Student: The site on this target, a phage P1-related protein from Bacillota, includes a tryptophan, the largest side chain there is. How does an 82-residue minibinder meet it?

Target: MQNNCWLPCLEQFNDYAGDWGKYEAVLYEIFKRDFIDTKPNFEDKQVNIRRQPMVNDKEEAFIHITHQDYNKDGERLPDMRRCERIRWVRSFIEKYNCDSSQCSDCDGVKVWEEDKQPKWGGNRIHLLLEEERFMVVIERKNTYFQLVTAFYFEQDHSLRKKIRHYKNSATVIR

Starting binder: SEAEENEKRSKELIAEANKLIEELEALVAKRAESLKGKKHELEKDEAAVAHFIVSVQVLAKDPKKLGKEIEKLKAAIEEVAQ

Computed backbone of the complex, before any changes:
């Protein structure tokens, strides 16, 4: 299976006999290992998660990286693309600065900072691997970063719009 | 009781959803032959099937939301059948 040199394998739903409960339990164990039992660093600062509120006995950060946005019925259903890429969230934070000059199929992770919006607590760092249509978002705090969410871009136009944001950003990190 | 009727209704909807999921799986498998070499489109079809398998389980105790999900499943079947 062709990956970037540091991308983990996908966590496949089909390996769990079609059972969401078993799959979600494994996804949560990975989340705990990656963000609770240990924590990544970005720019030599720790990346944390909010421990409260809990949603169905899991941190809201877990829901953000595994579930769709709220629909009109107030429901967040699982996002299978995000679920499969659960291991990628930490890897993006730690490995974004890889030497992609030797990779023929990859231009590396695009990293940029967007200014704080009124509803945000701080500026947001976006880590986008365009070739894999996946993005991780962390928020800058005074002495640490906080995991916000992760996205998989199903639609080409949505991905192109995000690339334009990158190109127009005044604060490109990579 | 109302709880017993909701449980019975949910079981009926789950059975209907599972039958429709099997139909979608068959249509997606047939479309996969024409999507050879189009990895993103193939993965999108696979993710759609996985979505419905999972959403039926997540919504199993809510017949109103499950009914709405079944309407989305019927729409997906129509789209793939074209």
């Amino acid at each position: 299976m062709q990956n970037n040199c540091w991308l983990p394998c996908l966590e496949q739903f089909n390996d769990y006999a079609g059972d969401w409960g078993k799959y979600e339990a494994v996804l949560y164990e990975i989340f705990k290992r990656d963000f609770i039992d240990t924590k990544p660093n970005f720019e030599d600062k720790q990346v944390n998660i909010r421990r409260q509120p809990m949603v169905n006995d899991k941190e809201e950060a877990f829901i953000h990286i595994t579930h769709q946005d709220y629909n009109k019925d107030g429901e967040r259903l699982p996002d299978m693309r995000r679920c499969e890429r659960i291991r990628w969230v930490r890897s993006f934070i730690e490995k974004y600065n890889c030497d992609s000059s030797q990779c023929s199929d990859c231009d590396g992770v695009k990293v940029w900072e967007e200014d704080k919006q009124p509803k945000w607590g701080g500026n947001r760092i976006h880590l986008l691997l365009e070739e894999e249509r996946f993005m991780v978002v962390i928020e800058r705090k005074n002495t640490y970063f906080q995991l916000v969410t992760a996205f998989y871009f199903e639609q080409d136009h949505s991905l192109r719009k995000k690339i334009r944001h990158y190109k127009n950003s005044a604060t490109v990190i990579r | 009781s109302e709880a017993e009727e909701n449980e019975k209704r949910s079981k009926e909807l789950i059975a209907e959803a599972n039958k429709l999921i099997e139909e979608l799986e068959a249509l997606v498998a047939k479309r996969a032959e024409s999507l050879k070499g189009k990895k993103h489109e193939l993965e999108k079809d696979e993710a759609a099937v996985a979505h419905f398998i999972v959403s039926v389980q997540v919504l199993a105790k809510d017949p109103k939301k499950l009914g709405k999900e079944i309407e989305k499943l019927k729409a997906a079947i129509e789209e793939v059948a074209q």

Tutor: The binder's second helix lies across that tryptophan, W20, and the target's F13, L77, P78 and M80. One end reaches target R81, Y152 and E154, while the third helix meets target D73 and E75. Every structure here is a prediction, and each verdict on binding is computed from it rather than measured. We compare each mutant with the reference, the best design so far.

Student: What happens with H40D and A50S in the binder's second helix?

Tutor: Predicted affinity decreases sharply. In the reference, H40 rests against target R133 and Y152 and hydrogen bonds to the E154 backbone, while A50 touches target M80. The mutant has no reliable placement, so its contacts are unknown. Aspartate may be a poor substitute for a ring near acidic E154, but either mutation could be responsible.

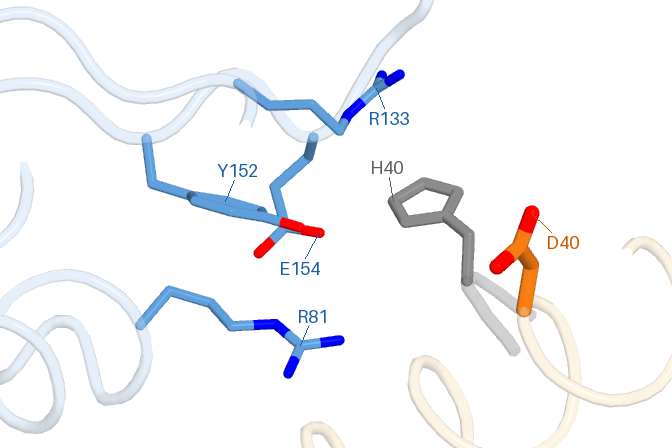
H40D beside target R81, R133, Y152 and E154, with the old side chain in gray, the new one in orange and target residues in blue, as in every close-up. Here and below, any dashes link polar atoms that lie close in one sampled model; the text follows the consensus of the predictions, so the two can differ.

Student: And Q57L with L59Y, farther along that helix?

Tutor: This is a much poorer predicted binder. Q57 lies against target W20 and hydrogen bonds to the backbone of G18 and W20. Leucine cannot make those bonds and only grazes the site. Y59 keeps the old leucine's contacts with target E75 and L77 and adds a hydrogen bond to E75, but binder V54, S55 and V58 lose some packing. The missing glutamine bonds are a plausible cause.

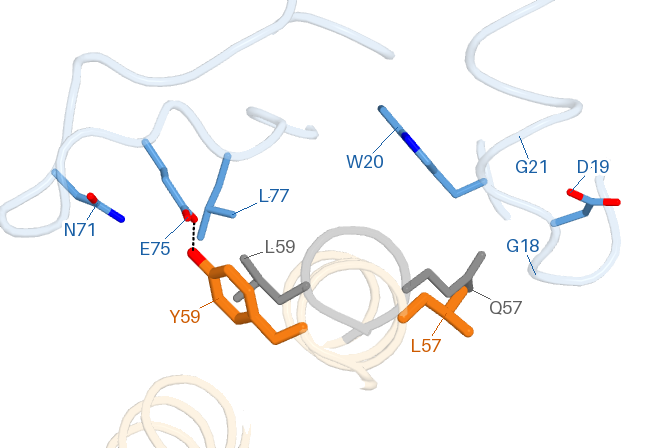
Q57L and L59Y with target G18, W20, E75 and L77.

Student: What about K65Y and E69D, in the third helix?

Tutor: Computed binding goes down steeply. K65 forms a salt bridge with target E75, which uncharged tyrosine cannot replace, and E69 only brushes target L77. Losing that charge pair may matter, though the mutant's position is too uncertain to show it.

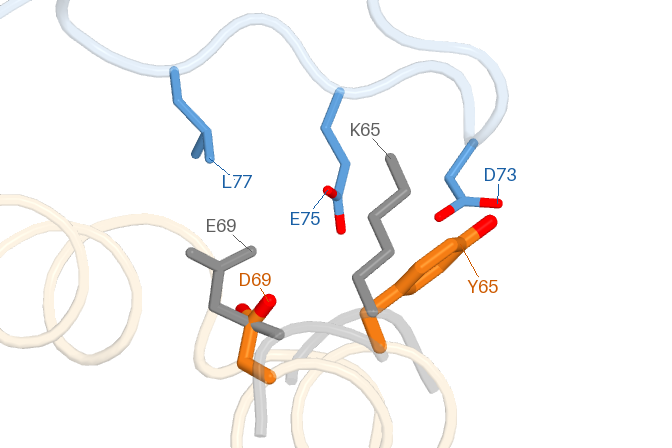
K65Y and E69D near target D73, E75 and L77.

Student: Suppose we take A47R and E69Y.

Tutor: Predicted affinity decreases. A47 sits against target R81. Arginine there reaches target E154 for a salt bridge, but also brings positive charge close to R81. Binder E43 loses its bridge to R81, and H40 loses its R133 contact and E154 backbone bond. Y69, like the glutamate, hardly meets target L77, so I suspect the arginine.

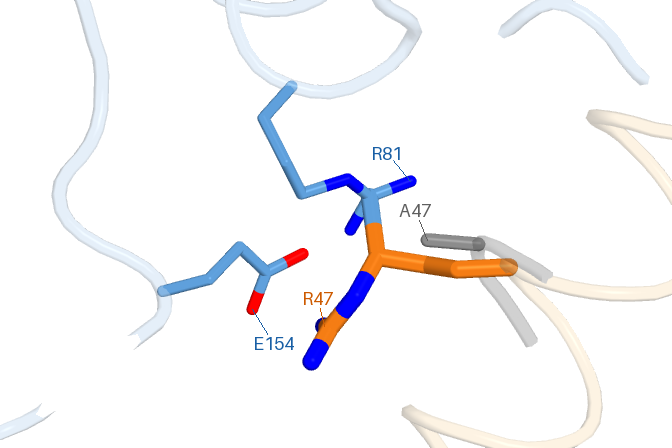
A47R beside target R81 and E154.

Student: How do H51Q and L59H fare together?

Tutor: Computed binding is about unchanged. Position 51 trades packing on target L77 for contact with M80 and hydrogen bonds to the P78 and M80 backbone. H59 retains the contacts with target E75 and L77 and adds a hydrogen bond to E75, while binder S55 slips off L77. Gains and losses may cancel, and the starting design remains the reference.

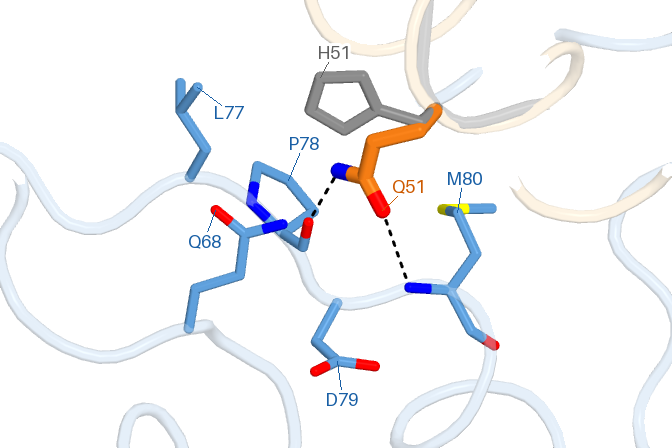
H51Q with target L77, P78 and M80.

Student: What do A50Y and Q57H do?

Tutor: They make a far poorer predicted binder. Tyrosine extends position 50's reach from target M80 to F13 and N14. Histidine still touches target W20, but the glutamine's backbone bonds are gone. Binder E43 and E46 gain polar contacts, yet these evidently do not compensate. Position 57 is again a suspect, although the bulky tyrosine could contribute.

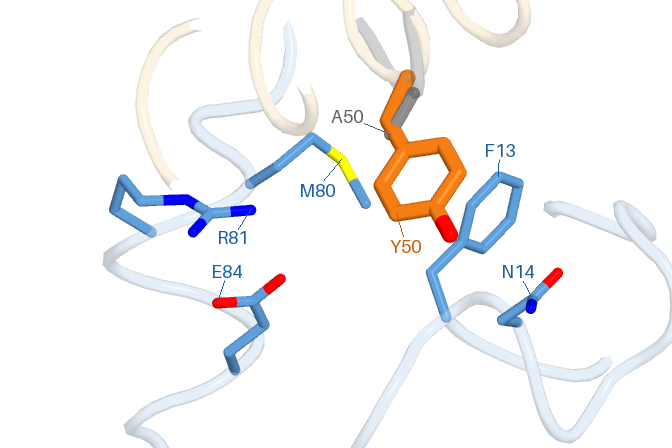
A50Y with target F13, N14 and M80.

Student: And H51M with V58Y?

Tutor: Computed binding goes down. Methionine adds target P78 and M80 to the histidine's L77 contact, and tyrosine adds L77 to the valine's contacts with W20 and P78. Only binder S55 loses its hold on L77. The contacts do not explain the decline well, and touching more residues need not mean fitting better.

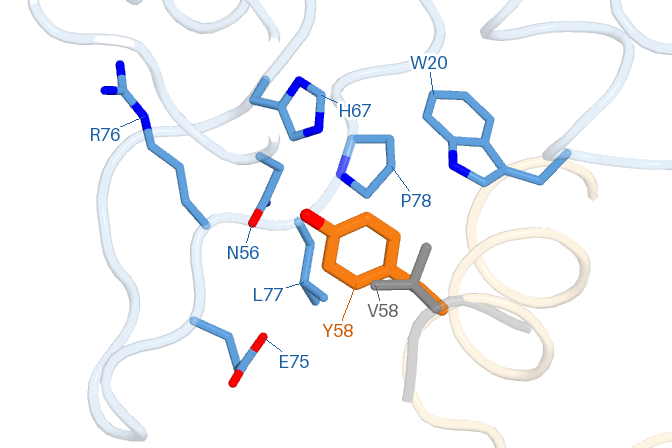
V58Y among target W20, L77 and P78.

Student: What about A50S paired with V58N?

Tutor: There is a large decrease in predicted affinity. Serine touches target M80 just as alanine does. Asparagine at 58 keeps P78 but loses W20, suggesting that a polar amide suits this greasy spot less than valine. The serine may also carry a cost.

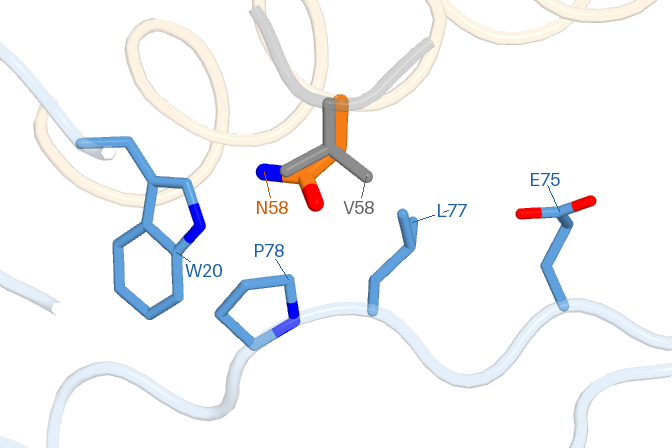
V58N near target W20 and P78.

Student: How about V58A and L59Y?

Tutor: Predicted affinity falls a long way, and no dependable arrangement of the complex emerges. The reference has V58 against target W20 and P78, and L59 against E75 and L77. Shrinking one side chain while enlarging its neighbor may spoil that fit.

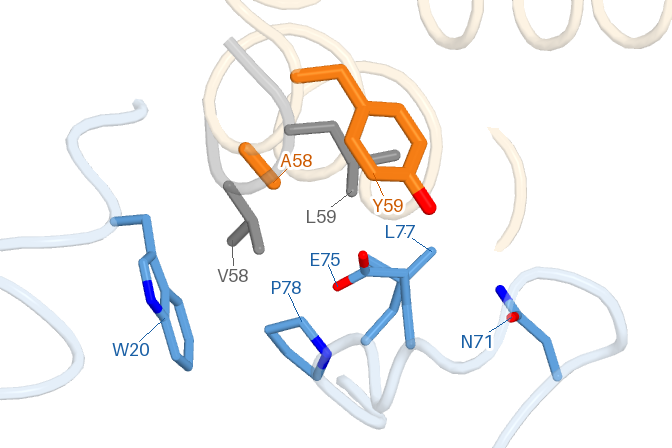
V58A and L59Y with target W20, E75, L77 and P78.

Student: What comes of K19P, in the binder's first helix, with E69I?

Tutor: Predicted affinity increases, and this mutant becomes the reference. Position 19 has no lasting target contact before or after, and I69 only skims target L77, as the glutamate does. Elsewhere, binder E43 gains a salt bridge to target R85 and S55 loses L77. The contacts offer no clear explanation. Proline usually disturbs helices, so I would draw no general rule from it.

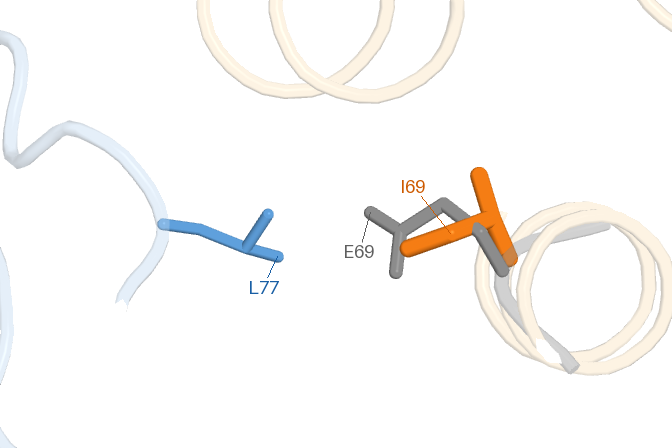
E69I near target L77.

Student: With P19 and I69 in place, what do H51Q and Q57N do?

Tutor: Computed binding goes down substantially. H51 is only loosely in touch with the target in this reference, and glutamine again bonds to the P78 and M80 backbone. N57 still lies on target W20 and bonds to G18, but misses the W20 backbone. Binder H40 also loses packing on target E154. Since H51Q appears earlier in a neutral pair, the likelier problem is that asparagine is one carbon too short.

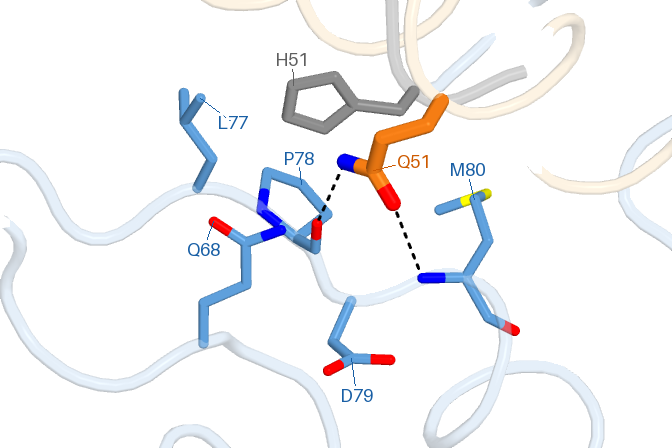
H51Q beside target L77, P78 and M80.

Student: And A50L with Q57A?

Tutor: The mutant is a markedly poorer predicted binder. A50 touches target F13 and M80 in the reference, whereas leucine keeps only M80. Alanine at 57 gives up the backbone bonds and scarcely reaches target W20. Contacts farther away rearrange too, with binder H40 leaving target Y152 and E46 taking over E43's salt bridge to R81. Both mutations remove contacts, so both may contribute.

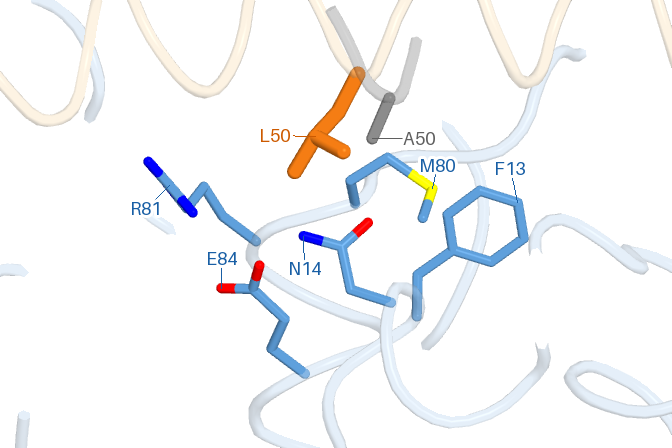
A50L with target F13, N14 and M80.

Student: What about K44H and H51D?

Tutor: Predicted affinity decreases. Position 44 goes from leaning on target E154 to hydrogen bonding with it, and D51 acquires packing and a backbone bond at target M80. Those contacts do not account for the loss. Perhaps it is costly to remove a positive charge near E154, or to tuck a negative one beside hydrophobic residues.

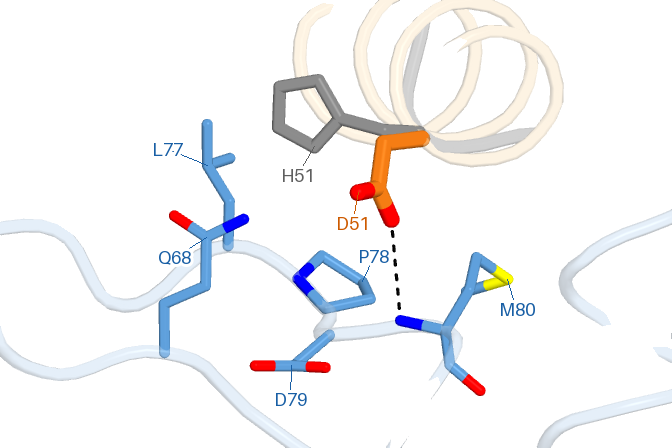
H51D with target L77, P78 and M80.

Student: How does K39V with I69W turn out?

Tutor: Computed binding drops heavily, with no trustworthy placement of the binder. Valine cannot keep K39's salt bridge to target E132, and tryptophan adds considerable bulk where I69 only brushes target L77. Either could unsettle the complex.

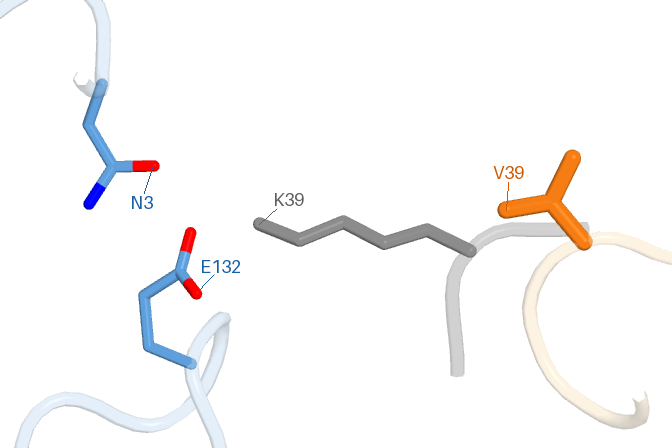
K39V near target N3 and E132, with the mutant overlaid on the reference's pose.

Student: What happens with A48L and A50N?

Tutor: This is a better predicted binder, so both mutations carry forward into the reference. N50 preserves the alanine's packing on target F13 and M80 and adds a hydrogen bond to N14. Binder E46 also bonds to N14, and H51 settles against target L77. An amide seems well suited to this border between greasy and polar surface. Neither residue at 48 has a steady target contact, but leucine could help indirectly, so the credit belongs to the pair.

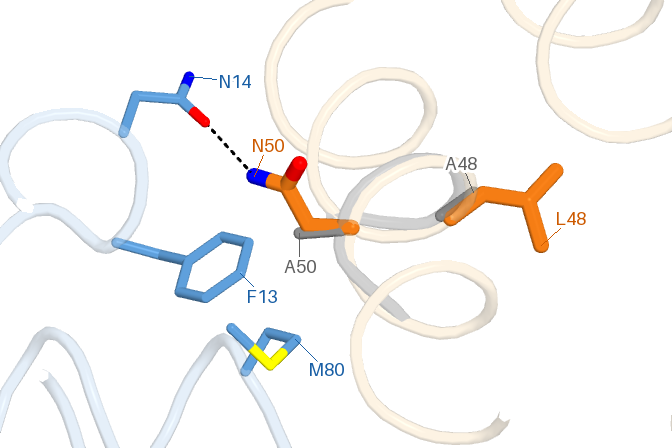
A48L and A50N with target F13, N14 and M80.

Student: And E43W with K65L?

Tutor: Computed binding goes down. E43's salt bridge with target R81 gives way to tryptophan packing on target M1. Leucine at 65 touches target D73 and E75 but cannot replace the lysine's bridge to E75. Binder H40 also loses its hold on target E154. Nonpolar contact appears to be a poor exchange for these charge pairs.

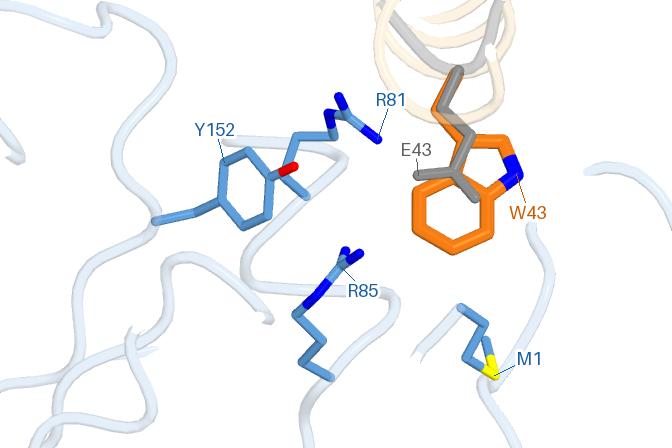
E43W with target M1, R81, R85 and Y152.

Student: What about H40F and V58A?

Tutor: Predicted affinity decreases. H40 hydrogen bonds to target R81, Y152 and the E154 backbone, and packs against R133, Y152 and E154. Phenylalanine has a ring without polar atoms and keeps only R133. Alanine at 58 retains target P78 but loses W20, while the salt bridge to target E75 passes from binder K65 to K72. Both mutated sites plausibly contribute.

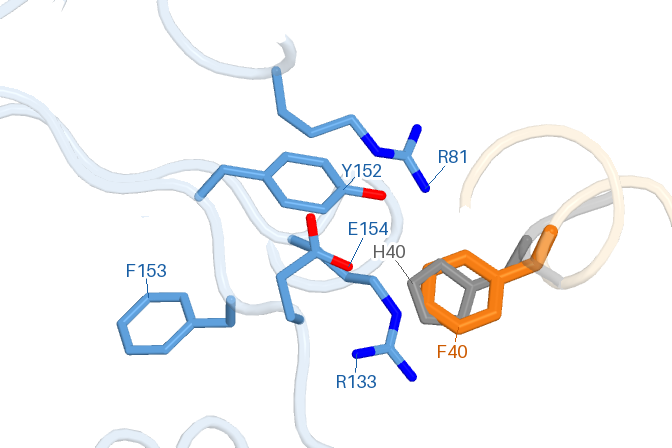
H40F with target R81, R133, Y152 and E154.

Student: Which design is best overall?

Tutor: The one carrying K19P, A48L, A50N and E69I. It is a better predicted binder than the starting design, and its interface is modelled with confidence.

Final binder: SEAEENEKRSKELIAEANPLIEELEALVAKRAESLKGKKHELEKDEALVNHFIVSVQVLAKDPKKLGKIIEKLKAAIEEVAQ

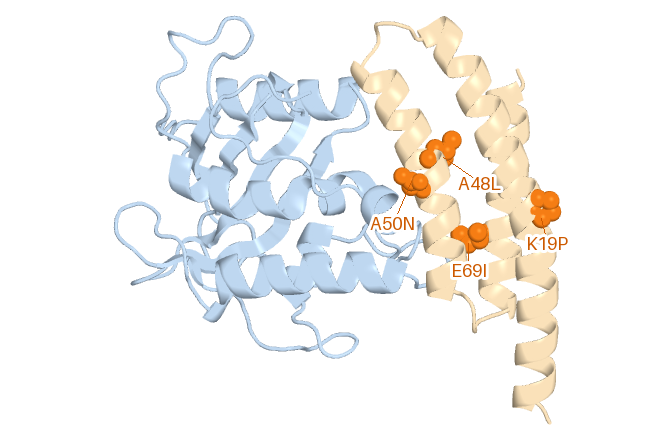
The whole final complex, with the target in pale blue, the binder in pale orange and side chains that differ from the start as orange spheres.

Student: So what does this target want from a binder?

Tutor: The predictions favor a helix that lays compact hydrophobic side chains, I53, V54 and V58, over the target patch formed by F13, W20, P78 and M80. Beside them, they favor glutamine at 57, long enough to bond to the backbone of both target G18 and W20. Asparagine at 50 adds a bond to target N14, and histidine at 40 combines packing with hydrogen bonds around target Y152 and E154. At the edges, opposite charges pair binder E43 with target R81, K65 with E75, and K68 with D73. Positions 51 and 59 tolerate some polar alternatives.

The predictions argue against replacing Q57 or H40, making position 58 smaller, polar or bulky, placing arginine beside target R81, and trading salt bridges for nonpolar contact. Because the mutations come in pairs, these preferences remain inferences, strongest at 57 and 58, where several different replacements all accompany lower predicted affinity.